# Side-chain edits in a minibinder for single-stranded DNA-binding protein

The target is single-stranded DNA-binding protein: MAEKENDTVKDSLSLVDRILIAQQAVGVIKKDGQNSFQHYSFQSEGAIKDAVKPALIKAGLVIKFSYEIVNQYDRTTGKGGNNHFVDLMGTFTVTDGHDEMTFTIPGSGQDTGEKAMVKASTSAQKYFYKQMFNITDTEDSDPDANDSSASNGPITKNKQSIRPSAILDHATVKAIKDMMVQQFKALPATNKKGEPKPKTVNELAEIWIGLANAKFGSKATSVETLTPKAAAGVKNLLEAELRKLAGGERE

The starting minibinder is: SREAIIRGAMILLKLVKGDYSNVDPEDAPSYTLSDVIDIAREELERTEDPSKRKDLKLILRALERAARQ

Folding the sequences together gives this model.
Amino acid sequence: MAEKENDTVKDSLSLVDRILIAQQAVGVIKKDGQNSFQHYSFQSEGAIKDAVKPALIKAGLVIKFSYEIVNQYDRTTGKGGNNHFVDLMGTFTVTDGHDEMTFTIPGSGQDTGEKAMVKASTSAQKYFYKQMFNITDTEDSDPDANDSSASNGPITKNKQSIRPSAILDHATVKAIKDMMVQQFKALPATNKKGEPKPKTVNELAEIWIGLANAKFGSKATSVETLTPKAAAGVKNLLEAELRKLAGGERE
Amino acid sequence: SREAIIRGAMILLKLVKGDYSNVDPEDAPSYTLSDVIDIAREELERTEDPSKRKDLKLILRALERAARQ
Repeated sequence: MAEKENDTVKDSLSLVDRILIAQQAVGVIKKDGQNSFQHYSFQSEGAIKDAVKPALIKAGLVIKFSYEIVNQYDRTTGKGGNNHFVDLMGTFTVTDGHDEMTFTIPGSGQDTGEKAMVKASTSAQKYFYKQMFNITDTEDSDPDANDSSASNGPITKNKQSIRPSAILDHATVKAIKDMMVQQFKALPATNKKGEPKPKTVNELAEIWIGLANAKFGSKATSVETLTPKAAAGVKNLLEAELRKLAGGERE
Repeated sequence: SREAIIRGAMILLKLVKGDYSNVDPEDAPSYTLSDVIDIAREELERTEDPSKRKDLKLILRALERAARQ
């Protein structure tokens, strides 16, 4: 019946307006952790959460999260122990109760005990908060850390991490996805061998990911989780397939 | 401010696309609000996922409202 009977302009704010309010409400987050081996400091998970929570309350926002393990395995260390590895995809949903936006962020962790899952989920969550709320870390030059966090953990010297091999640059992901869409649209209902085409672009993508895993030694579950080597190979093969479709009338 | 709106919108566009690269939308001080609107419209044209299209429309509406002020 009556709109705005008890409240003010707040009820008219869009979800995006509320996210902008939360972003502005996050203050400077102090670095409260130390990595004495690398001589620098970092922002802890606790410090990030303590700054974000009041900003969400002020903006009237809730964040829901869930994690899906996309890969896990064990490796024997060079000293005969076991190291457990978890790669997951975090799903983060931001809502004001009326609208919602959903974001996916990968996370990785490794641990000789039971903590690989928690490390992986923490890395995805830290990365999401840092990106969403524009939290800058001037010492974030390499995501490699002793715990193999996918987020902005302490800088470790000169060691490669799993994270760079699990994350592609945007231009490469976009090019591959665009080429898969082009291939899907151009494929005939059956190929020259009488095999039917995939029913959806997602099904075609799964075929390409399976091929990439087999030929380039990756364990990807999506284009975003391809290694750079596998992504380059898939891109080249897609280009060749598109040339065949452009030059041939039917397959 | 307009700078805050531009930065926030570029962050949201990056996250909706699932862009995990090291490209930081904060380093876009040369973008105008009109530039960001064009970016959002282009991404909406390229996006088929209905959920992502909904998210892009929310961002675009907020940008268009800001541009009228």

Every structure and every effect on binding described here is predicted by computation rather than measured.

## Helix 1 and the surface around target F103

The first mutant combines L15F and L58F. In the starting design, which serves as the baseline, binder L15 on helix 1 lies against target F103, Q131 and M132, while L58 on helix 3 meets target D99. The pair is predicted to be damaging and is dropped. F15 reaches additionally to target I105 and F128, and F58 stays with D99, but the binder shifts and its V16 leaves F103. Rigid aromatic rings may be difficult to seat at one or both sites.

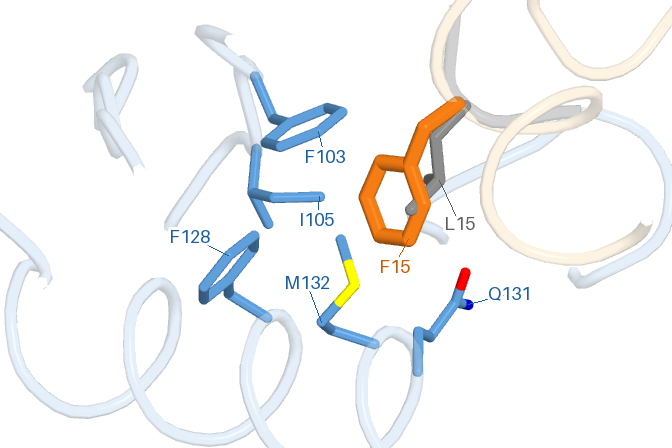
L15F beside target F103, I105, F128, Q131 and M132, with the old side chain gray, the new one orange and target residues blue. Here and below, any dashes link polar atoms that lie close in one sampled model; the text follows the consensus of the predictions, so the two can differ.

L15I alters the same helix position, together with E26Y at a loop residue that only grazes target N134. The prediction is severely damaging, so the baseline stands. In a shifted pose, I15 keeps leucine's partners and Y26 brushes target T136. These contacts do not explain the loss, although isoleucine's branch near the backbone may suit the helix poorly.

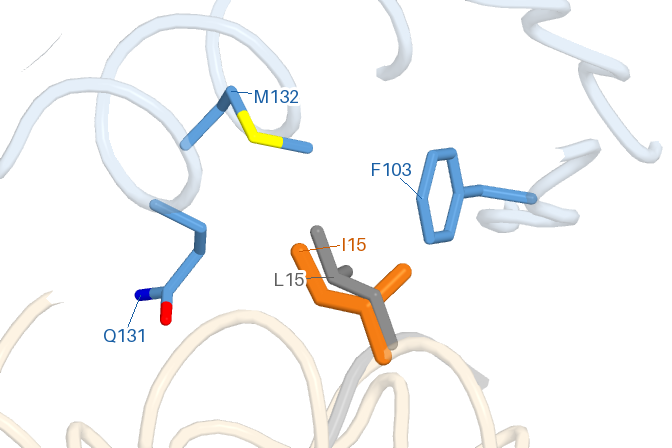
L15I with target F103, Q131 and M132.

Next, L15A shortens that side chain, and R65F replaces a helix 3 arginine that forms a salt bridge with target D17. This mutant is also predicted to be severely damaging and is discarded. A15 retains only target F103, and F65 has no stable partner. As the binder moves, the hydrogen bond to target Q131 passes from its K14 to its S21 backbone. Reduced hydrophobic burial and the broken salt bridge could each contribute.

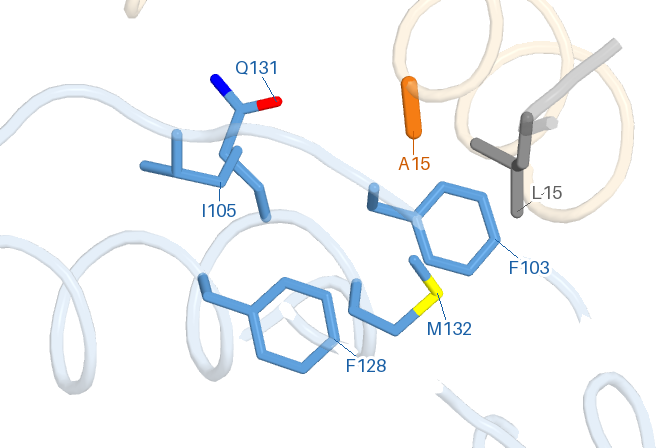
L15A with target F103, I105, F128, Q131 and M132.

## The binder's periphery and the region of target M101 and M132

E48R reverses the charge of a binder loop residue that has no lasting contact with the target. The edit is predicted to be tolerated, leaving the design about level, and is not adopted. R48 is equally unengaged, which probably accounts for the indifference, though a shift brings binder L12 against target V16.

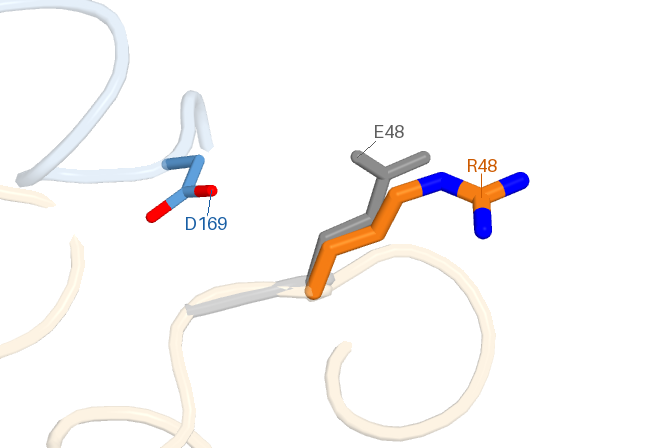
E48R with target D169.

Another mutant joins A4E on helix 1 to D55Q on helix 3, where the original residues touch target Q24 and M101, respectively. Its predicted effect is neutral, and the baseline is retained. Both contacts survive a change of pose, and Q55 adds a hydrogen bond to the backbone of target T102. Binder K54, however, loses its bond to the backbone of target E100, so gain and loss may cancel.

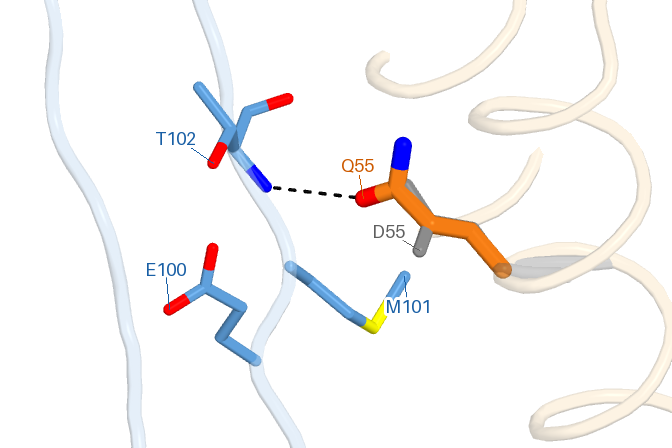
D55Q with target E100, M101 and T102.

L12Y alone replaces a helix 1 leucine nestled among target I19, F103 and M132. It is predicted to be severely damaging and is rejected. The mutant cannot be placed reliably on the target, so its contacts are unknown. A plausible inference is that this nonpolar site accommodates tyrosine's bulk or hydroxyl poorly.

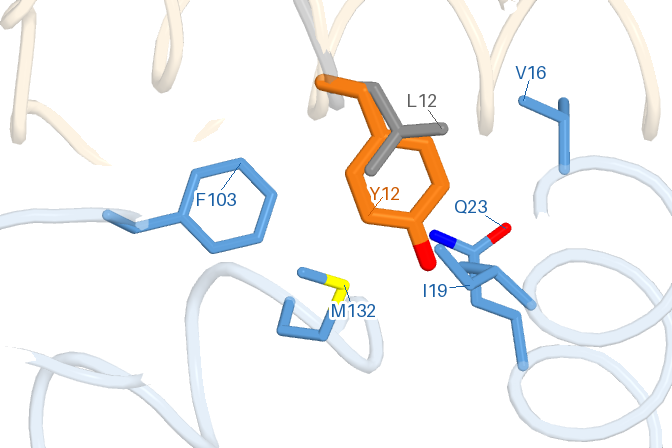
L12Y laid onto the baseline pose, with target V16, I19, Q23, F103 and M132.

E48A removes the carboxylate from the binder's unengaged loop position. The prediction shows essentially no change, and glutamate stays. A48 finds no steady partner either, suggesting that charge here matters little. The shifted pose gains a hydrogen bond between binder N22 and target Q131, without evident benefit.

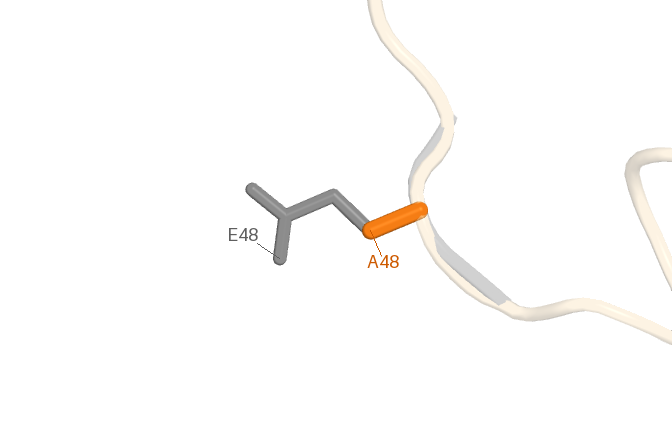
E48A, with no target residue near enough to draw.

E43Y and E48Y place tyrosines on helix 2 and in the same loop, replacing glutamates that make no persistent target contact. Together they are predicted to be tolerated, but neither is carried forward. The binder moves and its K14 loses the hydrogen bond to target Q131. Neither ring settles against the target, so the added aromatic surface presumably goes unused.

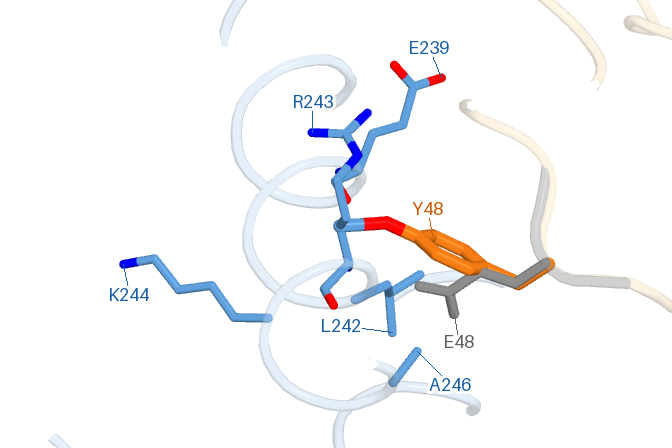
E48Y with target E239, L242, R243, K244 and A246.

## Helix 1 and the loop that follows it

R7Y and Y20E are introduced together. Binder R7 on helix 1 only skims target N134, whereas loop residue Y20 rests against target I105 and P106 and hydrogen-bonds to the backbone of T104. The combination is predicted to be severely damaging and is set aside. Y7 now leans on N134 and hydrogen-bonds to it, but E20 is detached, and the shifted binder loses the bond from its K14 to target Q131. Losing the loop's aromatic anchor may be costly in this pose, although the edits cannot be separated.

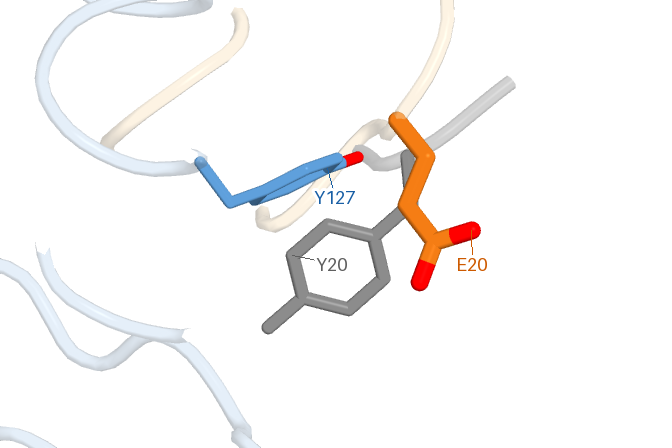
Y20E with target Y127.

The following mutant carries L15M, at the leucine touching target F103, Q131 and M132, and S21G, at a loop serine in glancing contact with target Y127. It is predicted to be advantageous and becomes the baseline. M15 keeps leucine's partners and adds target F128, while G21 has no stable contact. In the new pose, binder K14 loses its bond to target Q131, and binder Y20 leaves target P106. Phenylalanine also reaches F128, so any benefit from methionine more likely lies in its flexible, unbranched fit. Glycine may also help by freeing the loop.

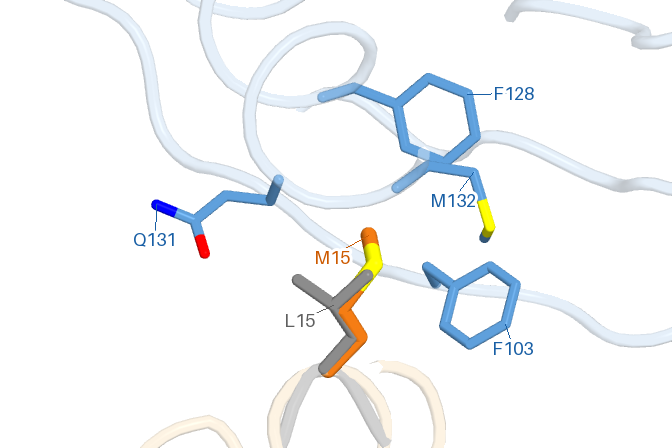
L15M with target F103, F128, Q131 and M132.

On this baseline, S30K in the loop and E45A on helix 2 alter residues with no steady hold on the target. The pair is predicted to be tolerated and is not retained. Neither replacement engages the target, consistent with the level outcome, although a shift lets binder E26 hydrogen-bond to target N134.

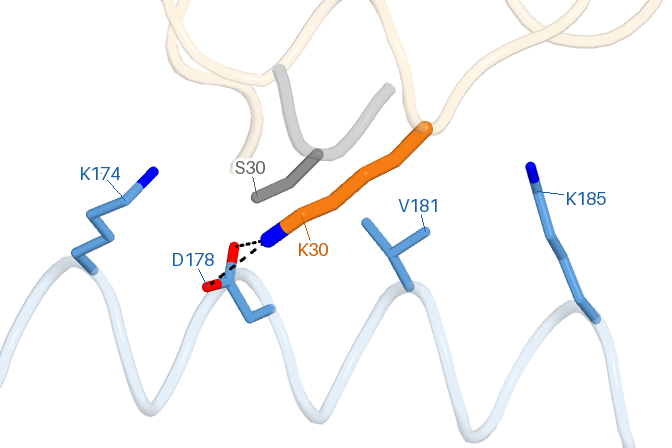
S30K with target K174, D178, V181 and K185.

## Polar contacts of helices 2 and 3

Y20E now appears with D55N. Binder Y20 has no stable target contact in the current baseline, and D55 lies against target M101. The predicted effect is advantageous, and both edits enter the baseline. E20 remains free, while N55 keeps M101 and hydrogen-bonds to the backbone of target T102. As the pose shifts, binder K54 exchanges its backbone bond with target E100 for a salt bridge, and binder D38 meets target A240.

A neutral amide may suit the acidic neighbourhood of target D99 and E100. Yet Q55 forms the same T102 bond in a neutral mutant, so that bond alone is an insufficient explanation. Y20E perhaps costs little here because the tyrosine is already disengaged.

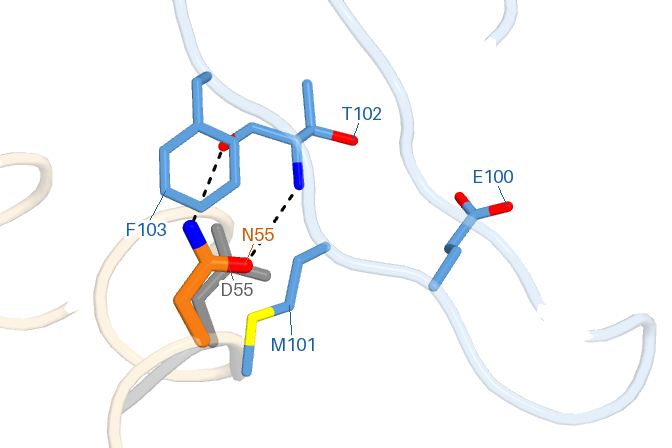
D55N with target E100, M101, T102 and F103.

D38N neutralizes a helix 2 aspartate that touches target A240 and K244, forming a salt bridge with the latter while sitting near the like charge of E241. The edit is predicted to make little difference, and aspartate is kept. N38 has no lasting contact, so relief of repulsion may offset the lost attraction.

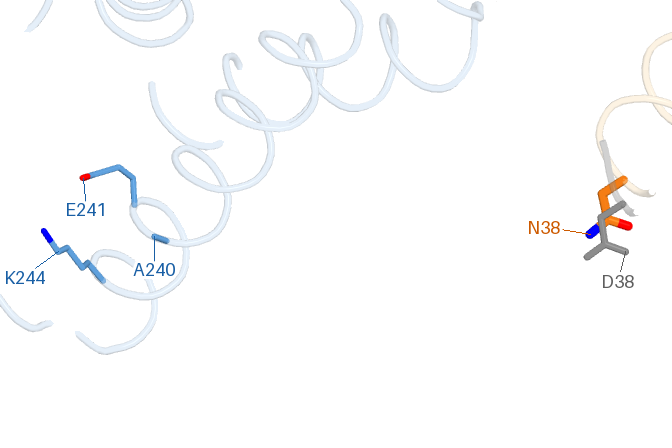
D38N with target A240, E241 and K244.

## The target helix bearing D17, L20 and Q23

G8T adds a side chain to helix 1 where glycine scarcely reaches target L20 and Q23. This single edit is predicted to be advantageous and joins the baseline. T8 fits against both residues and hydrogen-bonds to Q23. Elsewhere, binder A4 gains contact with target L20, and binder E42 replaces D38 against target A240. Threonine probably fills a gap with matching chemistry, offering a methyl group to leucine and a hydroxyl to glutamine.

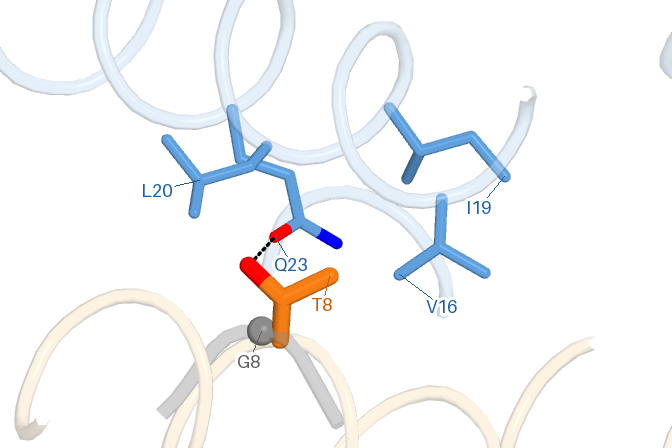
G8T with target V16, I19, L20 and Q23.

D27K and R65E reverse two binder charges, at a loop aspartate resting on target F216 and at the arginine paired with target D17. The mutant is predicted to be tolerated, and the baseline is unchanged. Neither new residue holds a contact, and in the shifted pose binder S30 loses its packing and hydrogen bonds with target K215. The contacts do not explain why these losses cost so little.

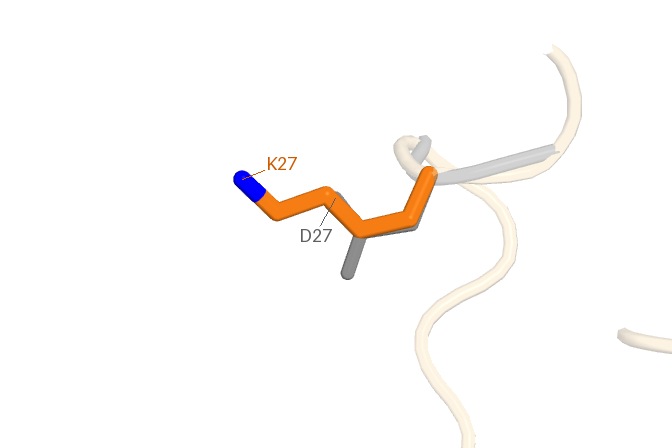
D27K, with no target residue close enough to show.

## The interface as a whole

The best design carries G8T, L15M, Y20E, S21G and D55N: SREAIIRTAMILLKMVKGDEGNVDPEDAPSYTLSDVIDIAREELERTEDPSKRKNLKLILRALERAARQ

Together these edits are predicted to be strongly advantageous over the start, and the interface is modelled with confidence.

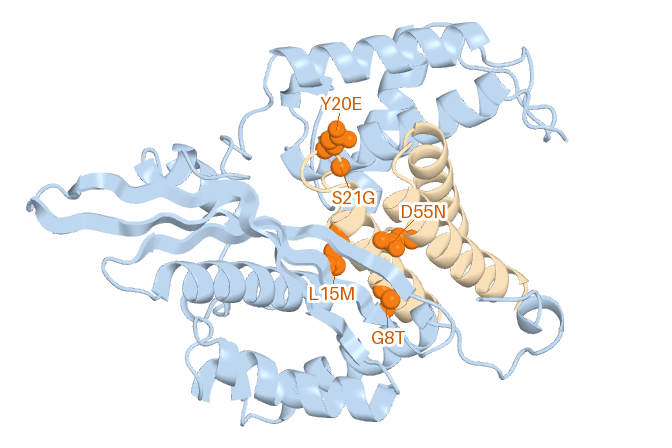
The whole final complex, with the target pale blue, the binder pale orange and side chains that differ from the start as orange spheres.

The predictions favor a hydrophobic face on helix 1, where binder I11, L12 and M15 together cover target V16, I19, M101, F103, F128 and M132. Leucine is preferred to tyrosine at position 12. Flexible methionine appears best at 15, although every edit there has a companion. At position 8, a small side chain that both packs and hydrogen-bonds is favored, threonine being the only gain isolated by a single edit.

On helix 3, the favored arrangement has a short amide at binder position 55 bonding to the backbone of target T102, beside a lysine at 54 paired with target E100. The loop and helix 2 provide a further, largely charged surface, with binder D24, D35, D38, E45 and R46 paired with target K229, K215, K244, R243 and E239, respectively. Their individual worth is mostly untested, and the salt bridges of binder D38 and R65 can each be lost with little predicted change.

The predictions argue against tyrosine at binder position 12 and, less certainly, against aromatic, β-branched or very small residues at 15, or removing Y20 while it still engages the target. Edits at positions such as 43 and 48, which make no steady contact, offer no predicted gain.